Interviewer: A glutamate on a target loop meets arginine, lysine and threonine side chains from a minibinder. The target is thiosulfate sulfurtransferase from Halalkalibacter wakoensis: MIGEKDIVIFDVRSPEEYKGEKILAKRGGHIPSAVNLEWNRVLEKEIPIYKPAEEIDLLLKKAGVTRDKRVVVYCHKAMRASHMYVTLRLMGFENLTVYEGSWIEWGNDPHTPVTNPS

The 64-residue starting binder is: SPKFYSRTMSDEDVKRVIDFKLKVLKNGISSSEDLKKFVKEAFKKSPNTLFRKAIIGFVLYKFN

The predicted pose of the binder on its target:
């Protein structure tokens, strides 16, 4: 549940979407307190196989995504987030869910709180 | 106001996502018609919405 202690809300959209520079709903920005790592950062660029597990762990840790927390993943329409969910499951994360409504729901509701760095 | 709700995927569906990705990469799928066929076959294996969205997410990255 959003608001529980030791929950990380994990936005796997592009940095531009997260920062409100690219706006794909009525409002730009991100869910308050969300951390950001674009979903494809765990894949090699030419052939989209996974990077080494140690490199993925470093990326997640630097973003603030750790196994001691409840992780809720979202993106724009949950497609990128569902892929990251699979990645995190393979990496041994257990308290893990996807906010399937994602930004298309959150950013289009005039009553939800938003952080917009722009 | 949107209700925050969270969803999970079974271990079997996690495996199915990985199997699908490997099948696409190994077979060198390059045409949209072949890709649609692979997606349709994958979707028959599970109705779980996260599973299906993970498949779509990979497809959009690989081919767009």

How do they fit together?

Designer: The structures are models, so every effect on binding is a prediction rather than a measurement. That glutamate is the target's E100. The binder's opening loop runs along a target strand, while its first and third helices cover the helix bearing target M79, H83 and V86. Each variant is compared with the template, the best design so far.

Interviewer: What does P2Y+F4W do?

Designer: It ranks about level, so the template stays. Both positions are in the opening loop. Y2 adds target W106, P113 and a hydrogen bond to the H111 backbone, while W4 reaches beyond target V72 and Y99 to M1, I9 and W106. Larger rings cover more surface here without a predicted gain.

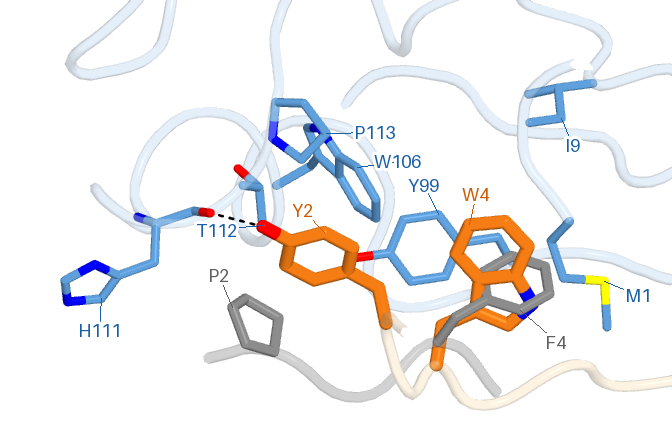
P2Y+F4W near target Y99, W106 and T112, with old side chains gray, new ones orange and target residues blue. Each close-up shows one of several predicted models, with close polar atoms joined by dashes; only those that persist from model to model count as bonds in the text.

Interviewer: And R7K+K21Q?

Designer: Predicted binding is essentially unchanged. Lysine at loop position 7 preserves arginine's backbone hydrogen bond to target V98 and salt bridge to E100. In the first helix, Q21 still hydrogen-bonds to target H83, though it no longer rests against it. Both changes conserve the polar contacts, and neither is kept.

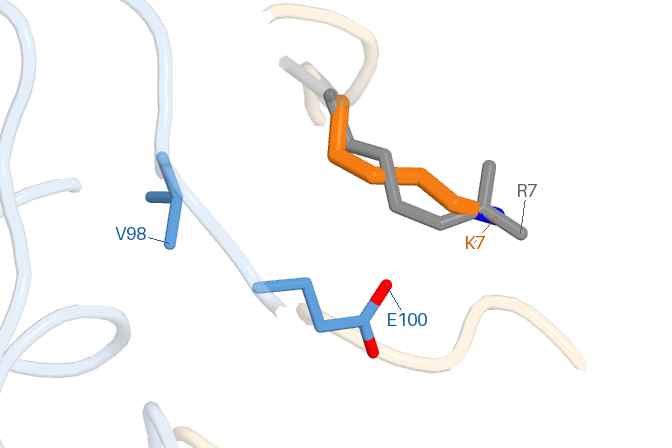
R7K beside target V98 and E100.

Interviewer: How about S10H+F58K?

Designer: That is predicted to bind much more weakly. Loop position 10 only grazes target R89 with either residue. F58, in the third helix, lightly touches target P48 and H83, whereas lysine finds no lasting contact, and binder K21 also loses H83. The ring may support the surrounding interface, though S10H could share the blame.

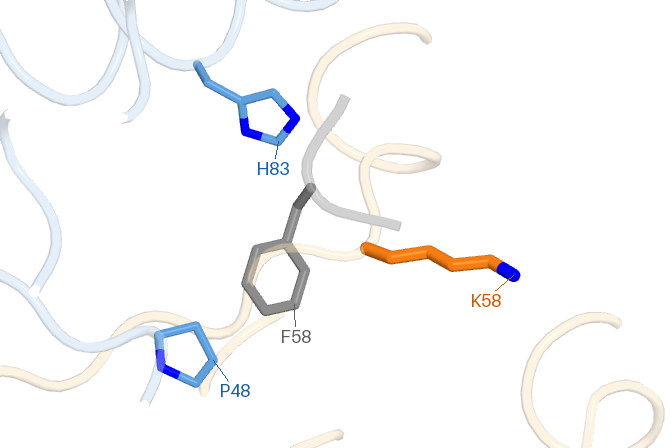
F58K with target P48 and H83.

Interviewer: What happens with P2N+R7L?

Designer: It ranks lower. N2 gives up proline's contact with target T112. L7 keeps the backbone bond to target V98 but cannot form a salt bridge with E100, and binder T49 loses its hydrogen bond there too. Poorer pairing with the glutamate is a plausible cause.

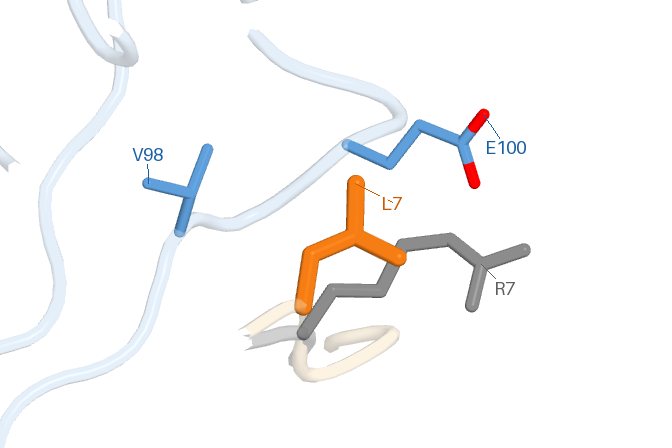
R7L next to target V98 and E100.

Interviewer: And K53D+A54V, in the third helix?

Designer: Those changes are expected to hurt badly. In the template, K53 lies along target A78 and M79 and pairs with E100, while A54 sits against S82. The variant has no reliable placement, so its contacts are unknown. Aspartate might repel E100, and valine might crowd the serine.

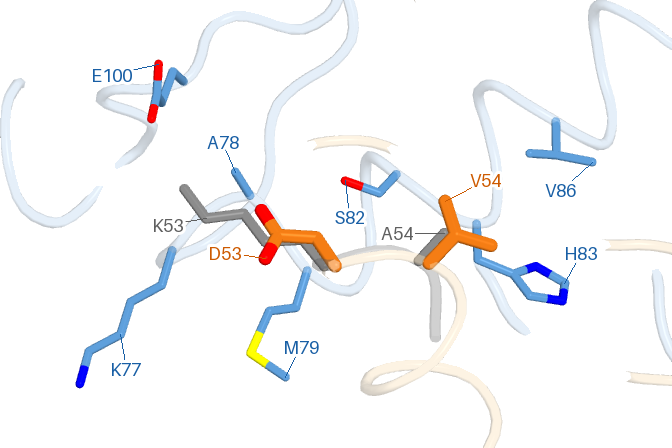
K53D+A54V near target A78, M79, S82 and E100.

Interviewer: What about D11I+K53E?

Designer: It ranks far lower, again without a trustworthy bound arrangement. The changes remove the partners for two target charges: D11, in the first helix, pairs with R89, and K53 with E100. Either loss could matter, as could putting one acid beside another.

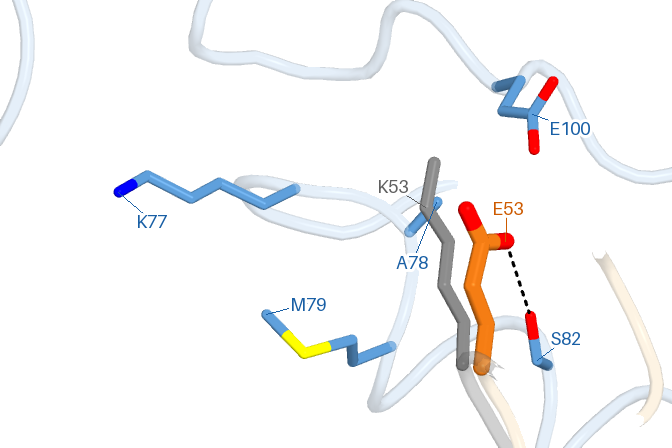
K53E near target A78, M79 and E100.

Interviewer: How does R7W+T49H fare?

Designer: It is predicted to bind more weakly. Both W7 and H49, in the third helix, hydrogen-bond to target E100, but the salt bridge from position 7 disappears and binder L50 loses touch with the glutamate. Hydrogen bonds from bulky rings may be a poor substitute for charge pairing.

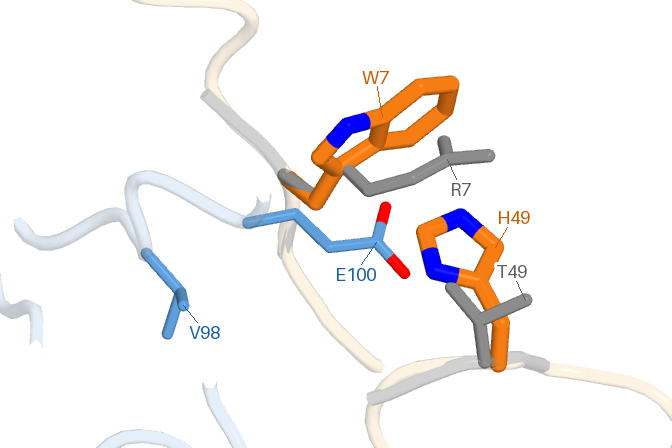
R7W+T49H around target V98 and E100.

Interviewer: And V14A+T49R?

Designer: The variant ranks much lower. R49 trades threonine's hydrogen bond for a salt bridge to target E100, displacing binder L50 from it. In the first helix, V14 rests on target R89 and L90, whereas alanine merely brushes V86. I suspect lost hydrophobic cover, though arginine may also crowd the site. The added salt bridge does not rescue the pair.

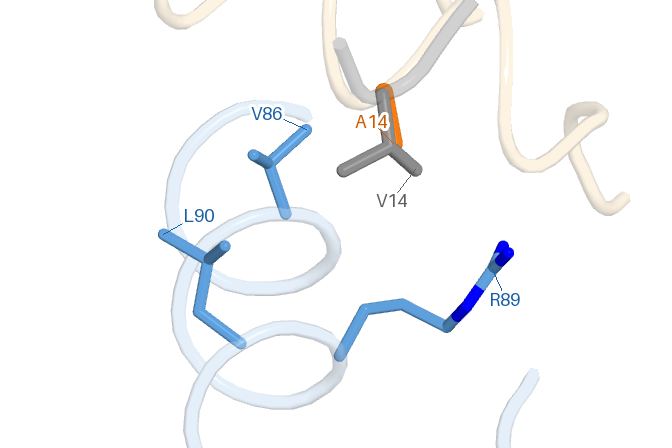
V14A near target V86, R89 and L90.

Interviewer: What comes of R7M+T8N, both in the loop?

Designer: They are expected to hurt. M7 touches target E100 but loses the salt bridge and the backbone bond to V98, and binder T49 and L50 lose E100 too. Position 8 stays marginal, near target Y85 and L96. With the leucine and tryptophan variants, this suggests position 7 prefers a positive charge, although each has a second change.

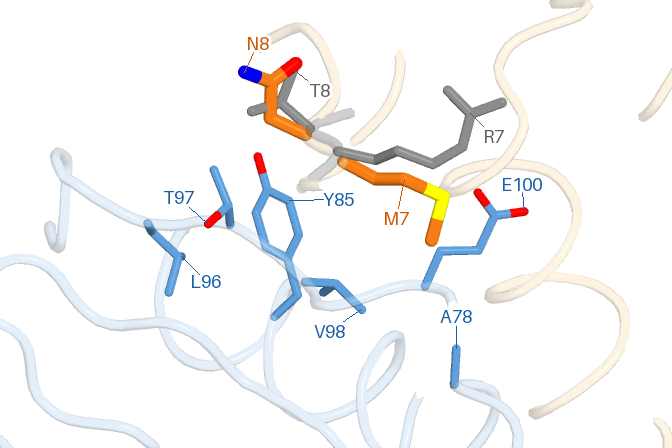
R7M+T8N beside target Y85, L96, V98 and E100.

Interviewer: And P2N+Y61H?

Designer: Its rank hardly moves, and the template stands. N2 again loses target T112, while H61, in the third helix, keeps tyrosine's contacts with target W39, N40, L43 and P48. A smaller ring seems adequate there. P2N's apparent harmlessness also points toward R7L as the problem in their earlier pairing.

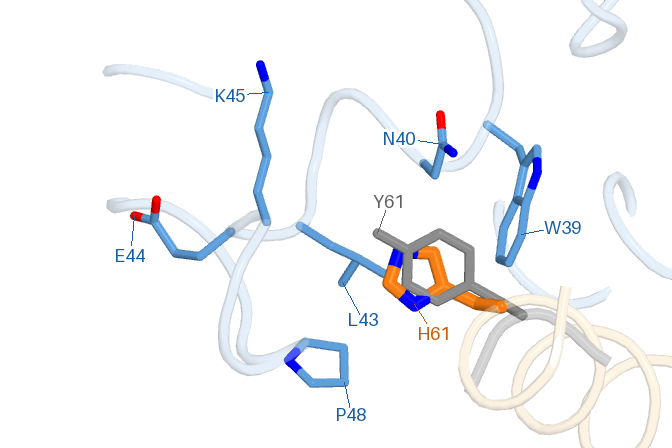
Y61H beside target W39, N40, L43 and P48.

Interviewer: What does K21F+K53S give?

Designer: It is predicted to bind far more weakly, and its position on the target is uncertain. Phenylalanine cannot make K21's hydrogen bond to target H83, and serine lacks K53's reach and charge. All three replacements of K53 accompany this kind of result. Since serine is neutral, losing lysine may be the common cause, beyond any repulsion.

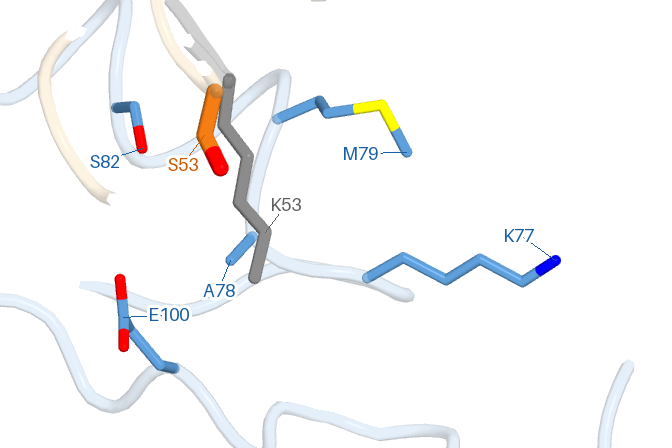
K53S near target A78, M79 and E100.

Interviewer: How about R7K+L60M?

Designer: This one is predicted to bind more tightly and becomes the template. K7 retains the backbone bond to target V98 and the salt bridge to E100. Position 60, in the third helix, only skims target M79 before and after. The contacts do not explain the gain. R7K brings no benefit alongside K21Q, which hints at methionine without isolating it.

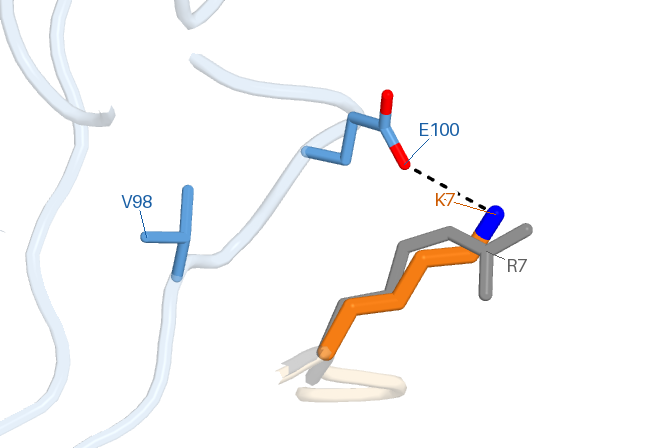
R7K with target V98 and E100.

Interviewer: What does L50V+K62V do to that template?

Designer: It ranks about the same and is not kept. Both changes are in the third helix. V50 retains target V98 and E100 and adds S82 and Y85, while V62 largely gives up lysine's contact with target P48. The effects may cancel, or both may be small.

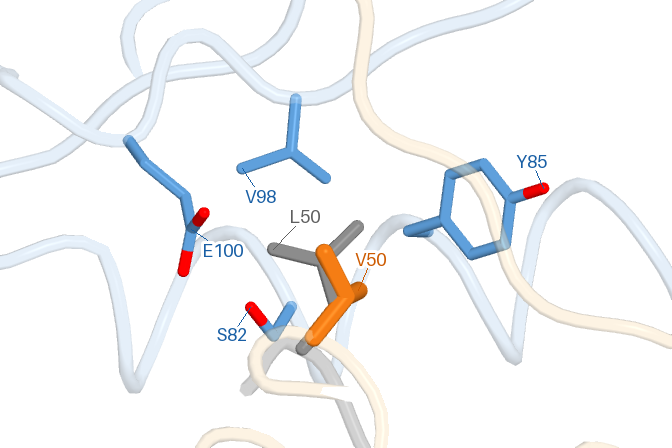
L50V among target S82, Y85, V98 and E100.

Interviewer: And F4Y+D11S?

Designer: No real difference is predicted. Y4 leaves the greasy patch around target I9 and V72, keeps Y99 and W106, and hydrogen-bonds to D109. S11 replaces the salt bridge to target R89 with a hydrogen bond. A neutral polar partner seems sufficient for that arginine, but the template stays.

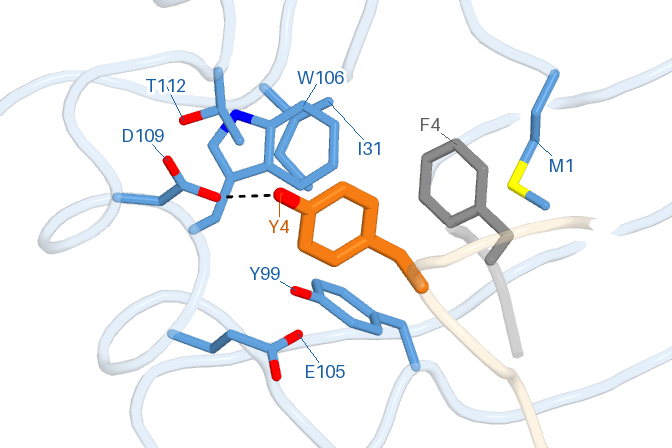
F4Y near target Y99, W106 and D109.

Interviewer: What about A54E+I56H, in the third helix?

Designer: They are expected to hurt a great deal. E54 gains hydrogen bonds with target S82 and H83, and H56 touches M79 as isoleucine does. Elsewhere, binder S6 loses its hydrogen bond to target T97, K21 its bond to target Y50, and I18 its contact with V86. Polar groups probably suit this close, partly hydrophobic fit poorly, whatever bonds they add.

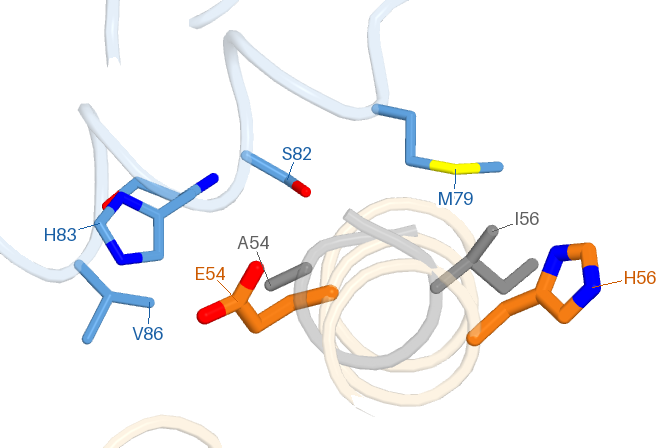
A54E+I56H against target M79, S82 and H83.

Interviewer: And L25I+Y61F?

Designer: The ranking is about even, so neither is adopted. I25, in the first helix, rests on target P48 just as leucine does. F61 keeps target W39, N40, L43 and P48 but loses the hydrogen bond to the E44 backbone. As with histidine, the ring appears to matter more than the hydroxyl.

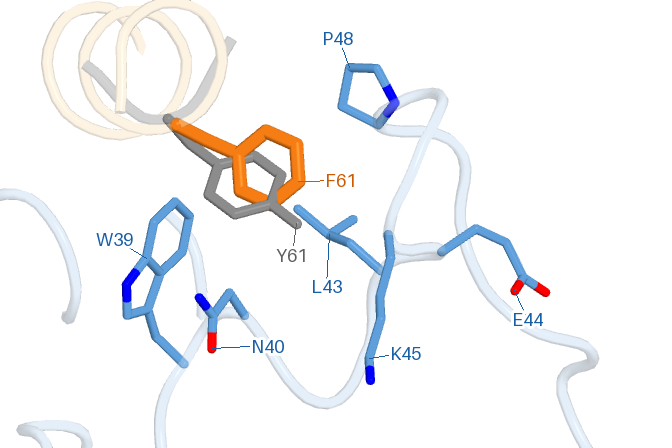
Y61F beside target W39, L43, E44 and P48.

Interviewer: How does G57A+V59A turn out?

Designer: It ranks higher and becomes the template. G57 scarcely reaches target W39 and M79, whereas alanine's methyl group nestles against both, and binder F58 gains contact with target H83. Position 59 stays off the interface. Filling a small gap is a likely explanation, though alanine also favors helices more than glycine or valine does, so both changes could steady the third helix.

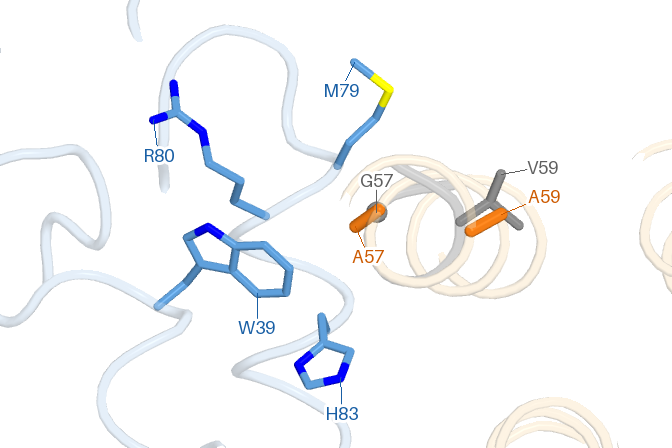
G57A+V59A with target W39, M79 and H83.

Interviewer: And S6F+T49S?

Designer: Predicted binding stays about the same, and so does the template. In the loop, F6 trades the hydrogen bond to target T97 for added contact with M1, V72 and Y99, but binder F4 loses M1, I9 and V72. The rings seem to compete for one patch. S49 preserves threonine's hydrogen bond to target E100.

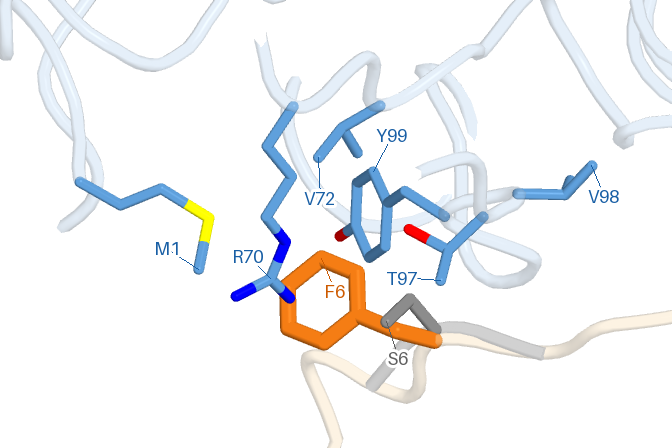
S6F near target M1, V72, T97 and Y99.

Interviewer: What happens with I56L+A57G?

Designer: It is predicted to bind more weakly. L56 still touches target M79, but glycine again leaves W39 and M79 with only faint contact from position 57. Since A59 remains, this supports a role for the methyl group of A57, although I56L could contribute.

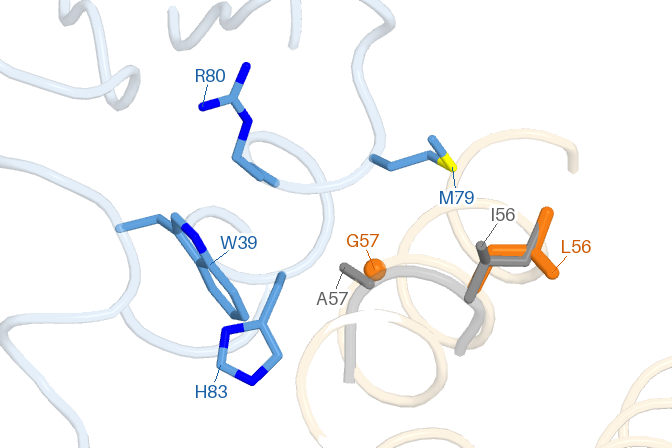
I56L+A57G beside target W39 and M79.

Interviewer: Which design is best overall?

Designer: The one carrying R7K+G57A+V59A+L60M, which ranks far higher than the start and has a confidently predicted interface: SPKFYSKTMSDEDVKRVIDFKLKVLKNGISSSEDLKKFVKEAFKKSPNTLFRKAIIAFAMYKFN

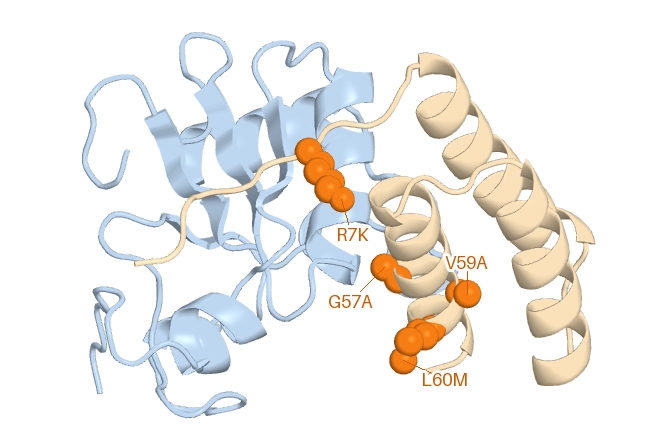
The final complex, with the target pale blue, the binder pale orange and side chains that differ from the start as orange spheres.

Interviewer: So what does this target want from a binder?

Designer: The predictions favor lysine at binder position 53 and lysine or arginine at 7, both paired with target E100, plus a small hydroxyl side chain at 49. The backbone at 7 bonds to target V98. Along the target's M79 to L90 stretch, they favor hydrophobic cover from binder M9, V14, V17, I18, I56 and F58, with small alanines at 54 and 57. Polar partners at binder positions 11 and 21 suit target R89 and H83, and rings at 4 and 61 suit the patches around target Y99 and W39.

Because the changes come in pairs, the warnings are inferences: avoid replacing K53, removing the charge at 7, shrinking V14 or A57, or putting charged or polar groups at 54, 56 and 58. Larger rings in the opening loop bring no predicted advantage, and extra bonds do not appear to make up for a disturbed fit.